The target was acyl carrier protein from Eubacteriales.

Target sequence: MEVFTMVFEKVKHTIMDILGIPKDEILLESHLYDELDADSLDLSQIILELENTYKIEIENEDIANFETVEDIVKHVESKLS

Starting antibody Fv, numbered sequentially along its heavy (H:) and light (L:) chains, prefixes that target residues lack: VH: EVQLVESGGGLVQPGGSLRLSCAASEFSVSSSKMSWVRQAPGKGLEWVSVIIISGRTNYADSVKGRFTISRDNSKNTLYLQMNSLRAEDTGVYYCARGKGRPFAYWGQGTLVTVSS VL: DIQMTQSPSSLSASVGDRVTITCQASQDLLFSLNWYQQKPGKAPKLLIFDITKLQTGVPSRFSASGSGTDFTFTISSLQPEDIATYYCHQKVKKPWTFGQGTRLEIK

In silico complex, binder last:
Amino acid sequence: MEVFTMVFEKVKHTIMDILGIPKDEILLESHLYDELDADSLDLSQIILELENTYKIEIENEDIANFETVEDIVKHVESKLS
Amino acid sequence: EVQLVESGGGLVQPGGSLRLSCAASEFSVSSSKMSWVRQAPGKGLEWVSVIIISGRTNYADSVKGRFTISRDNSKNTLYLQMNSLRAEDTGVYYCARGKGRPFAYWGQGTLVTVSS
Amino acid sequence: DIQMTQSPSSLSASVGDRVTITCQASQDLLFSLNWYQQKPGKAPKLLIFDITKLQTGVPSRFSASGSGTDFTFTISSLQPEDIATYYCHQKVKKPWTFGQGTRLEIK
């Protein structure tokens, strides 16, 4: 799963940049709101950066349903296959 | 049933200190995002502070540097240490459990009065 | 900070009436607007989260809608137990702010 790993590393880096959380605390199972303390604005900014990086569009309805880091990674991966 | 019970409110002079407690049952405070929200008499609600699962904290600007949120997992209790109290800190203080985005569960509140 | 303005600040209505409360934000709230009910002497209670989603156990007469900066909360048929102050609330950006509240009275 080289695409999955590359996407996870990019998502992790993006979360670190926007939320200011050390990379080693960002796991696939990490809850965006309850563990990483994202607000909806933070999540929207994370998603915008990923959309620009991968030239994809992620619907607001899908964004609202993301709860974990893995949700983001899997969704981005699905848009690249 | 999830219950949150605040205590430690009382009358205190300006410049004084007070420590509020919020005892939780039916869930672990260390496994939830926990907040304090206050309400001045006859006024609306104001978010004060949050501690997230990792232990990171955030504060409203009006209390930053004066208030400290913490938790004690062995007692399953959330705390708010309030220092350098001012008259505008008067109000009912609620602890609230966040689950995702909303404040899903609230305690009954404890009254803090800061007066000469 | 995101300012939240509710209208009206208070209202009086009869049992069975349709009641509408609005909330206006100074910035786009995306998908993060909640509504709380606070009965006199009691703690707030979550009614609606993420703009339109009804919390478990909340009667279906409560509903809400909106997008962007303009949001509406509705009680389809007012009941005596609905006497309360209602608050909108955003978790888009810290500090997480509430509207000033709407006091609802029953004639």

All structures and binding outcomes here came from prediction, and none was measured.

## Step 1: L:L30K

L:L30K, compared with the starting design, was predicted to reduce affinity. In CDR-L1, L:Leu30 had rested against Ser40 in a target helix. With lysine there, the complex could not be modelled reliably. A flexible, charged side chain may have been a poor substitute for that nonpolar contact, and the starting sequence remained the working design.

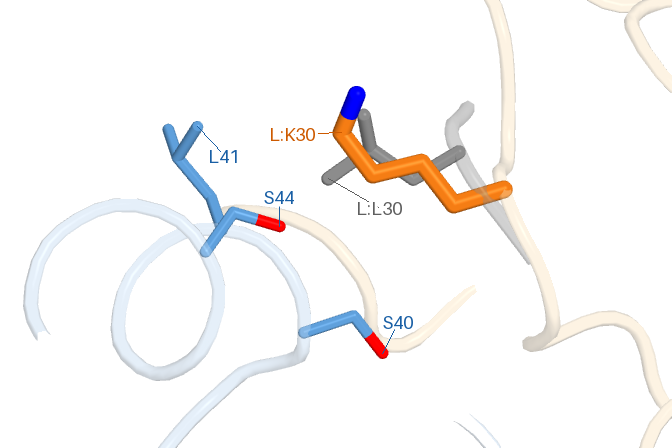
L:L30K beside Ser40, Leu41 and Ser44, with the old side chain gray, the new one orange and target residues blue. Here and below, any dashes link polar atoms that lie close in one sampled model; some don't hold up in repeat predictions, and the text doesn't count them.

## Step 2: H:K99I, H:R101I and L:W96E

Once H:K99I, H:R101I and L:W96E were introduced, the Fv became a much weaker predicted binder. In CDR-H3, H:Lys99 had only grazed Asp34, but H:Arg101 had hydrogen-bonded to Tyr33 and the Ala64 backbone. In CDR-L3, L:Trp96 had hydrogen-bonded to Asp39. No dependable pose emerged. Isoleucine cannot make side-chain hydrogen bonds and glutamate could repel Asp39, though the effects were not separable. All three edits were dropped.

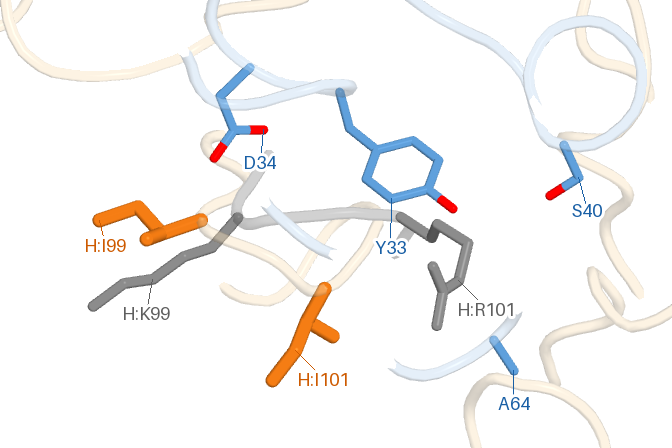
H:R101I and H:K99I, overlaid on the earlier pose, with Tyr33, Asp34, Ser40 and Ala64.

## Step 3: H:I53V

Against the working design, the computed outcome of H:I53V was essentially flat for binding. Like isoleucine, valine at this CDR-H2 position made a backbone-to-backbone hydrogen bond with Asp34 and lay against Asp34 and Glu35. The extra carbon of isoleucine apparently added little, and the edit was not adopted.

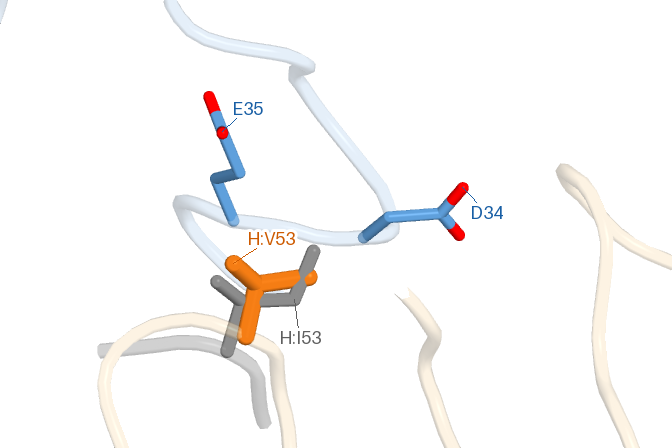
H:I53V beside Asp34 and Glu35.

## Step 4: H:I52R, H:S54P and H:G100L

With H:I52R, H:S54P and H:G100L installed, the Fv was modelled as a far inferior binder. In CDR-H2, H:Ile52 had leaned on Asp37 and H:Ser54 had brushed Glu35, while the backbone of H:Gly100 in CDR-H3 had bonded to Asp34. The variant had no trustworthy placement. Two larger side chains and a rigid proline may have disturbed the fit to this acidic loop, and the set was discarded.

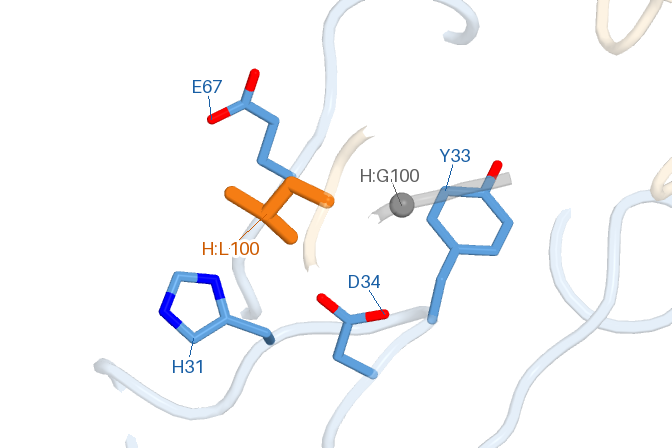
H:G100L with His31, Tyr33, Asp34 and Glu67.

## Step 5: H:I52S, H:G100N and L:F31W

Given H:I52S, H:G100N and L:F31W, predicted binding rose. H:Ser52 still touched Asp37. H:Asn100 kept the backbone bond to Asp34 and added a hydrogen bond to His31. In CDR-L1, L:Trp31 retained the phenylalanine's contacts with Ser40, Ile63 and Ala64, reached Leu43, and hydrogen-bonded to Tyr33 and Ser40.

Tryptophan offers a broader ring and an NH donor, which plausibly suited this partly nonpolar, partly hydroxyl-bearing patch. No edit could be credited alone, and all three entered the working design.

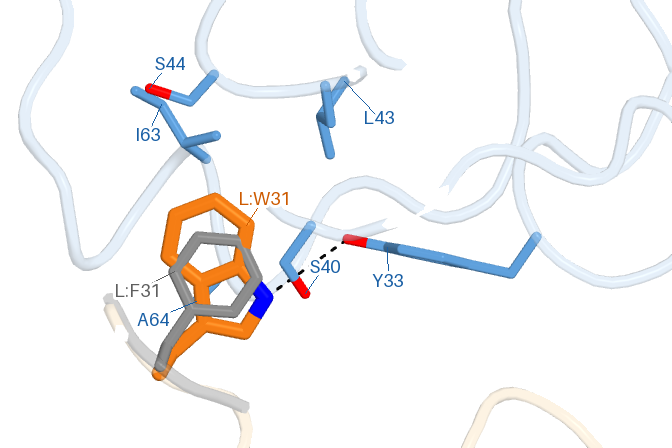
L:F31W among Tyr33, Ser40, Leu43, Ser44, Ile63 and Ala64.

## Step 6: H:S52I, H:N100D and L:W31F

H:S52I, H:N100D and L:W31F, compared with the working design, were predicted to reduce affinity sharply. The model no longer settled on a pose. Two edits were reversions, so this variant differed from the start only by aspartate at H:100. Since the start had a defined interface, suspicion fell on placing a negative charge where asparagine had bonded to His31 and Asp34. The edits were rejected.

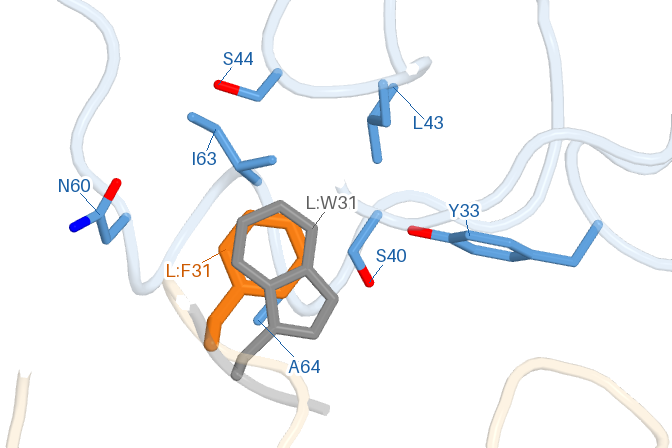
L:W31F with Tyr33, Ser40, Leu43, Ser44, Asn60, Ile63 and Ala64.

## Step 7: H:I53T

Once H:I53T was introduced, the Fv became a tighter predicted binder. Threonine gave up the contact with Glu35 but kept the backbone pairing with Asp34 and added another hydrogen bond to that residue's backbone. H:Ser52 traded its Asp37 contact for a bond to the Glu35 backbone, H:Arg56 met Leu36, and L:Lys53 lost a bond to Asn65.

The similarly shaped valine had made little difference in step 3, albeit in an earlier background, so the hydroxyl was the likely advantage. H:Thr53 was carried forward.

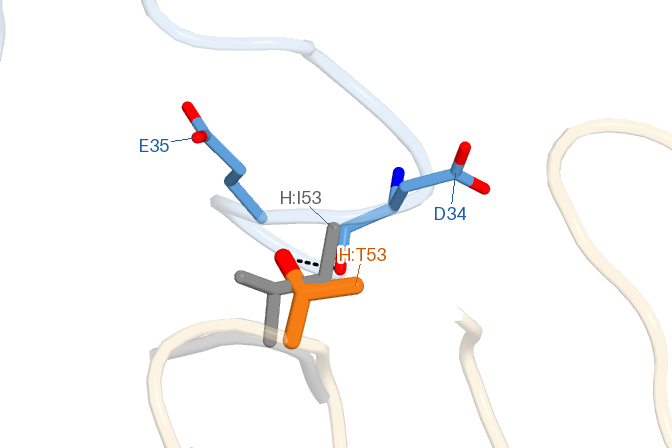
H:I53T next to Asp34 and Glu35.

## Step 8: H:S52G, H:S54D and L:K93Y

The computed outcome of H:S52G, H:S54D and L:K93Y was strongly negative for binding. Both serines had hydrogen-bonded to the Glu35 backbone, and L:Lys93 in CDR-L3 had lain against Leu41. The new complex was too uncertain to read. Losing two hydroxyls and bringing a carboxylate toward Glu35 offered one explanation, though the tyrosine may have contributed. None was kept.

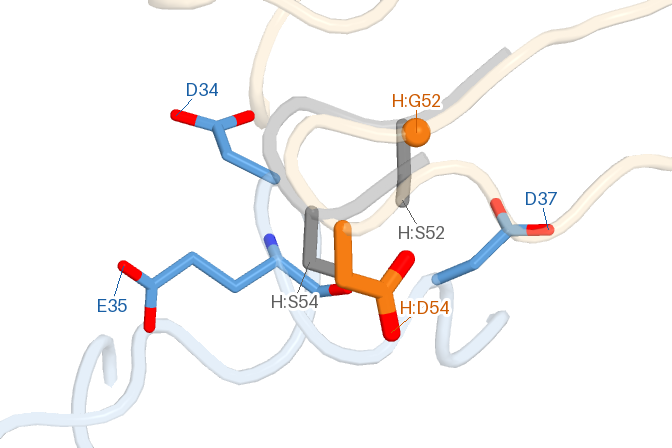
H:S54D and H:S52G, superimposed on the earlier pose, with Asp34, Glu35 and Asp37.

## Step 9: L:V92L

With L:V92L installed, the Fv was modelled as an inferior binder. In CDR-L3, leucine preserved valine's contacts with Ser40 and Leu41 and its backbone bond to Leu41, and added a backbone bond to Ser40. Farther away, H:Lys99 met Asp34, but the H:Ser52–Glu35, H:Arg56–Leu36 and H:Asn100–His31 interactions disappeared. The larger side chain may have shifted the target at the heavy chain's expense, so valine stayed.

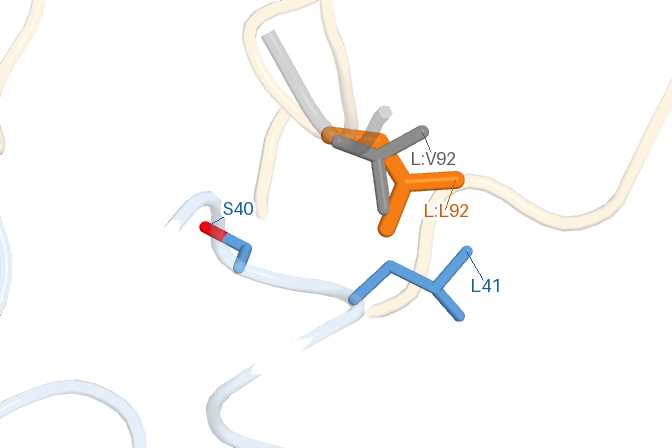
L:V92L against Ser40 and Leu41.

## Step 10: H:S54G, H:N100G and L:V92I

Given H:S54G, H:N100G and L:V92I, predicted binding dropped steeply. H:Gly54 lost the bond to the Glu35 backbone. H:Gly100 kept its backbone bond to Asp34 but lost asparagine's bonds to His31 and Glu67. L:Ile92 contacted the helix much as leucine had. H:Ser52 regained Asp37, while H:Arg56 left Leu36 and L:Leu30 left Ser40. The missing polar side chains looked costly, but this step could not apportion the loss. The working design was unchanged.

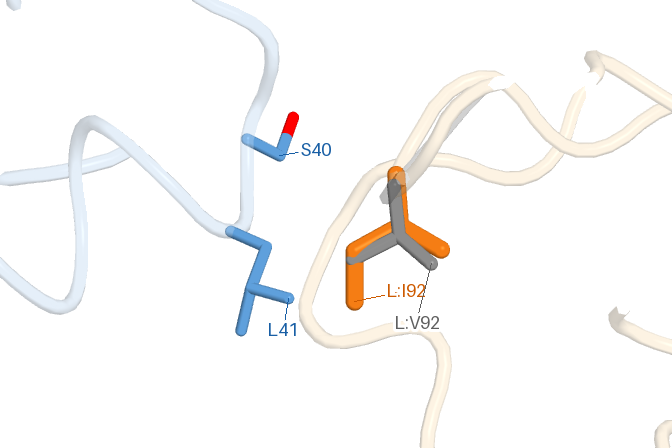
L:V92I with Ser40 and Leu41.

## Step 11: H:S52D

H:S52D, compared with the working design, was predicted to reduce affinity greatly. Serine had bonded to the Glu35 backbone, whereas the aspartate variant could not be placed with any certainty. Aspartate is a poor hydrogen-bond donor, and its charge was probably unwelcome near Asp34, Glu35 and Asp37. Serine was retained.

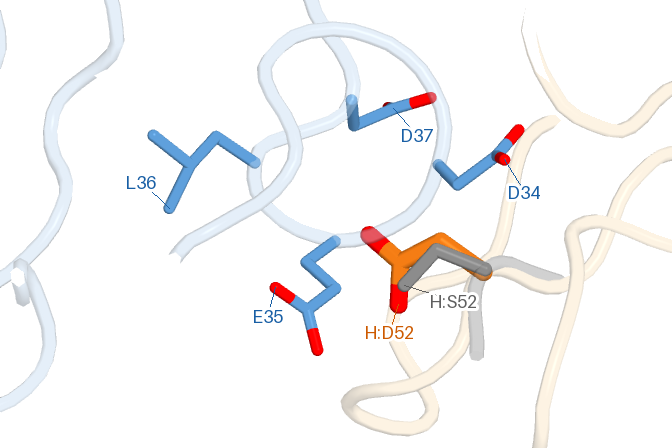
H:S52D facing Asp34, Glu35, Leu36 and Asp37.

## Step 12: H:S54P

Once H:S54P was introduced, now alone, the Fv became a far weaker predicted binder. Proline still touched Glu35 but made no bond to its backbone. The H:Ser52 bond to that backbone also went, as did the H:Arg56 contact with Leu36 and the L:Lys94 bond to the Asp37 backbone. Gains by H:Ser52 at Asp37 and L:Trp31 at Tyr33 and Ser44 did not compensate.

Proline has neither a hydroxyl nor a backbone NH and restricts loop shape, which may explain the spreading losses. It was not adopted.

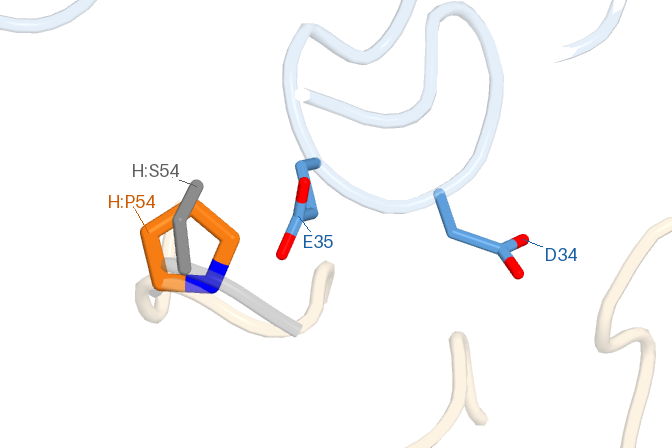
H:S54P beside Asp34 and Glu35.

## Step 13: H:K33E, H:R56Y and L:W96N

The computed outcome of H:K33E, H:R56Y and L:W96N was heavily negative for binding. H:Lys33 in CDR-H1 had formed a salt bridge with Asp37, H:Arg56 in CDR-H2 another with Glu25, and L:Trp96 a hydrogen bond with Asp39. No credible arrangement was found. Reversing one positive charge and removing another probably worked against this acidic surface, although no edit was isolated. The set was abandoned.

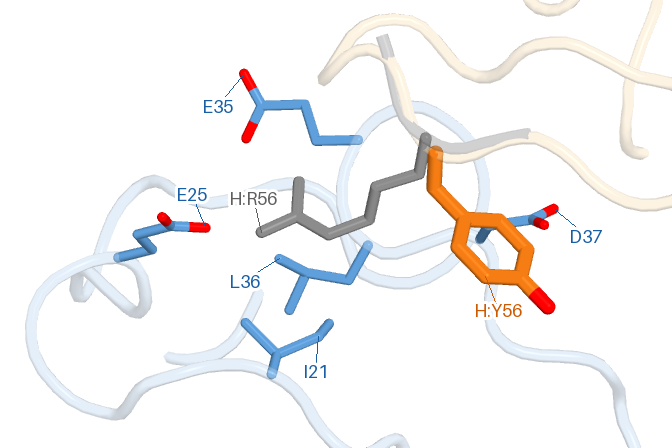
H:R56Y, laid onto the earlier pose, with Ile21, Glu25, Glu35, Leu36 and Asp37.

## Step 14: H:S52T

With H:S52T installed, the Fv was modelled as an inferior binder. Threonine sat against Asp37 instead of bonding to the Glu35 backbone, and H:Asn100 lost its backbone bond to Asp34. A hydroxyl alone was evidently insufficient, perhaps because the added methyl changed its orientation. Serine stayed.

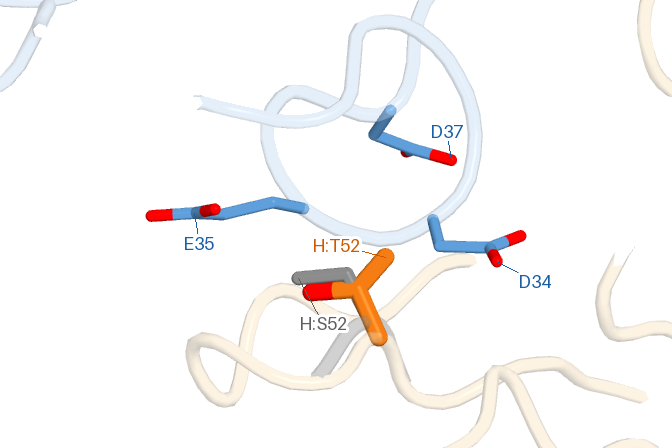
H:S52T near Asp34, Glu35 and Asp37.

## Step 15: H:K33Y, H:S52L and H:G98K

Given H:K33Y, H:S52L and H:G98K, predicted binding fell a long way, and the pose became unreliable. Tyrosine could not reproduce the H:Lys33 salt bridge with Asp37, nor could a leucine side chain bond to Glu35. H:Gly98 in CDR-H3 had only skimmed Asp34. Added bulk at all three sites may have crowded the target loop, and none was carried forward.

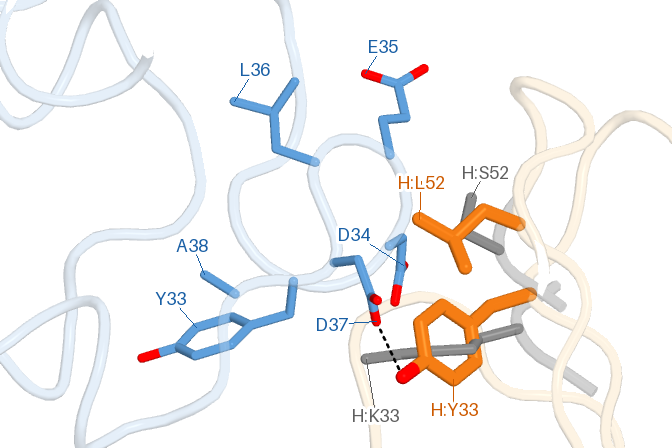
H:K33Y and H:S52L with Tyr33, Asp34, Glu35, Leu36, Asp37 and Ala38.

## Step 16: L:V92I

L:V92I alone, compared with the working design, was predicted to reduce affinity substantially. Isoleucine kept valine's contacts and added a backbone bond to Ser40, but L:Leu30 lost Ser40 and L:Trp31 lost Leu43. These changes explained the size of the drop only partly.

As with leucine, one extra carbon seemed to unsettle contacts elsewhere, and valine was retained. The result also meant that the loss in step 10 could not be assigned to its glycines.

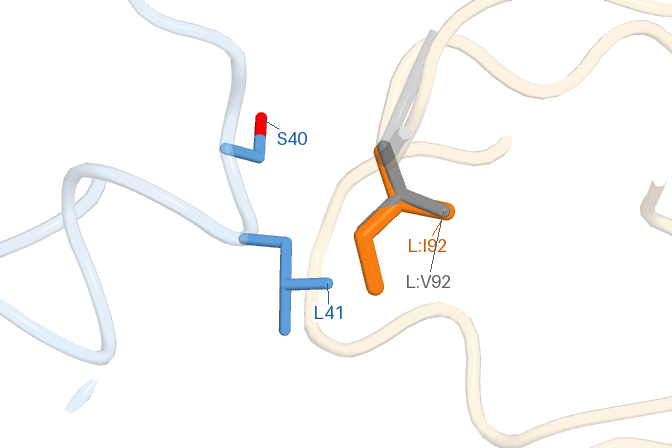
L:V92I alongside Ser40 and Leu41.

## Step 17: H:V29I, H:K33R and H:G98S

Once H:V29I, H:K33R and H:G98S were introduced, the Fv became a tighter predicted binder. H:Arg33 preserved lysine's salt bridge with Asp37, bond to the Tyr33 backbone and contact with Asp34, and also lay against Tyr33. H:29 in CDR-H1 made no lasting target contact with either side chain, and H:Ser98 still only grazed Asp34. H:Asn100 gained close contact with Glu67.

Arginine's broad, flat charged group was a plausible contributor, but the other edits might have helped shape the loops. All three were kept.

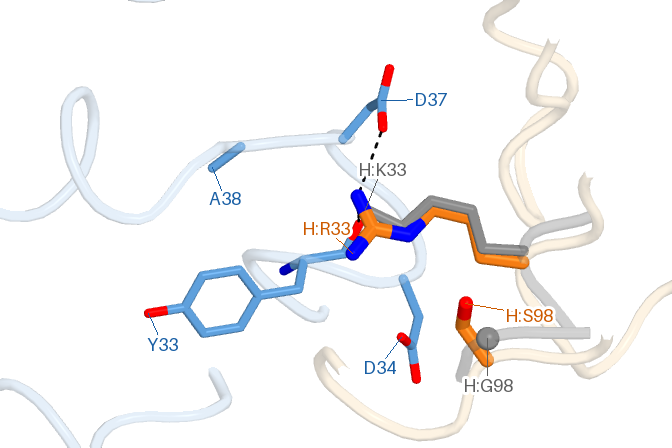
H:K33R and H:G98S with Tyr33, Asp34, Asp37 and Ala38.

## The resulting design

The step 17 design was the best overall, with a confidently modelled interface and far better predicted binding than the start. It carried H:V29I, H:K33R, H:I52S, H:I53T, H:G98S, H:G100N and L:F31W.

Final sequence: VH: EVQLVESGGGLVQPGGSLRLSCAASEFSISSSRMSWVRQAPGKGLEWVSVISTSGRTNYADSVKGRFTISRDNSKNTLYLQMNSLRAEDTGVYYCARSKNRPFAYWGQGTLVTVSS VL: DIQMTQSPSSLSASVGDRVTITCQASQDLLWSLNWYQQKPGKAPKLLIFDITKLQTGVPSRFSASGSGTDFTFTISSLQPEDIATYYCHQKVKKPWTFGQGTRLEIK

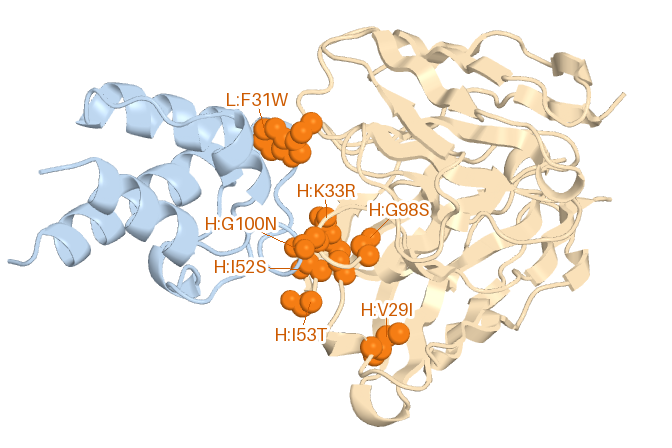
The whole final complex, with the target pale blue, the binder pale orange and side chains that differ from the start as orange spheres.

The predictions favored positive charges and hydrogen-bond donors around the target's acidic loop, from Tyr33 to Asp39. H:Arg33 paired with Asp37, L:Lys94 with Asp37 and Asp39, and H:Arg56 with nearby Glu25, while L:Trp96 bonded to Asp39. Small hydroxyl side chains, H:Ser52, H:Thr53 and H:Ser54, suited the backbone of Asp34 and Glu35. Neutral H:Asn100 reached His31 and Glu67, and H:Arg101 linked Tyr33 to Ala64.

On the helical surface, the models favored closely fitted, largely nonpolar side chains: L:Leu30 at Ser40, L:Val92 at Leu41, and L:Trp31 across Ser40, Leu43, Ile63 and Ala64. They disfavored acidic residues facing the loop, threonine at H:52, proline at H:54, lysine at L:30, and enlarging L:Val92 to leucine or isoleucine.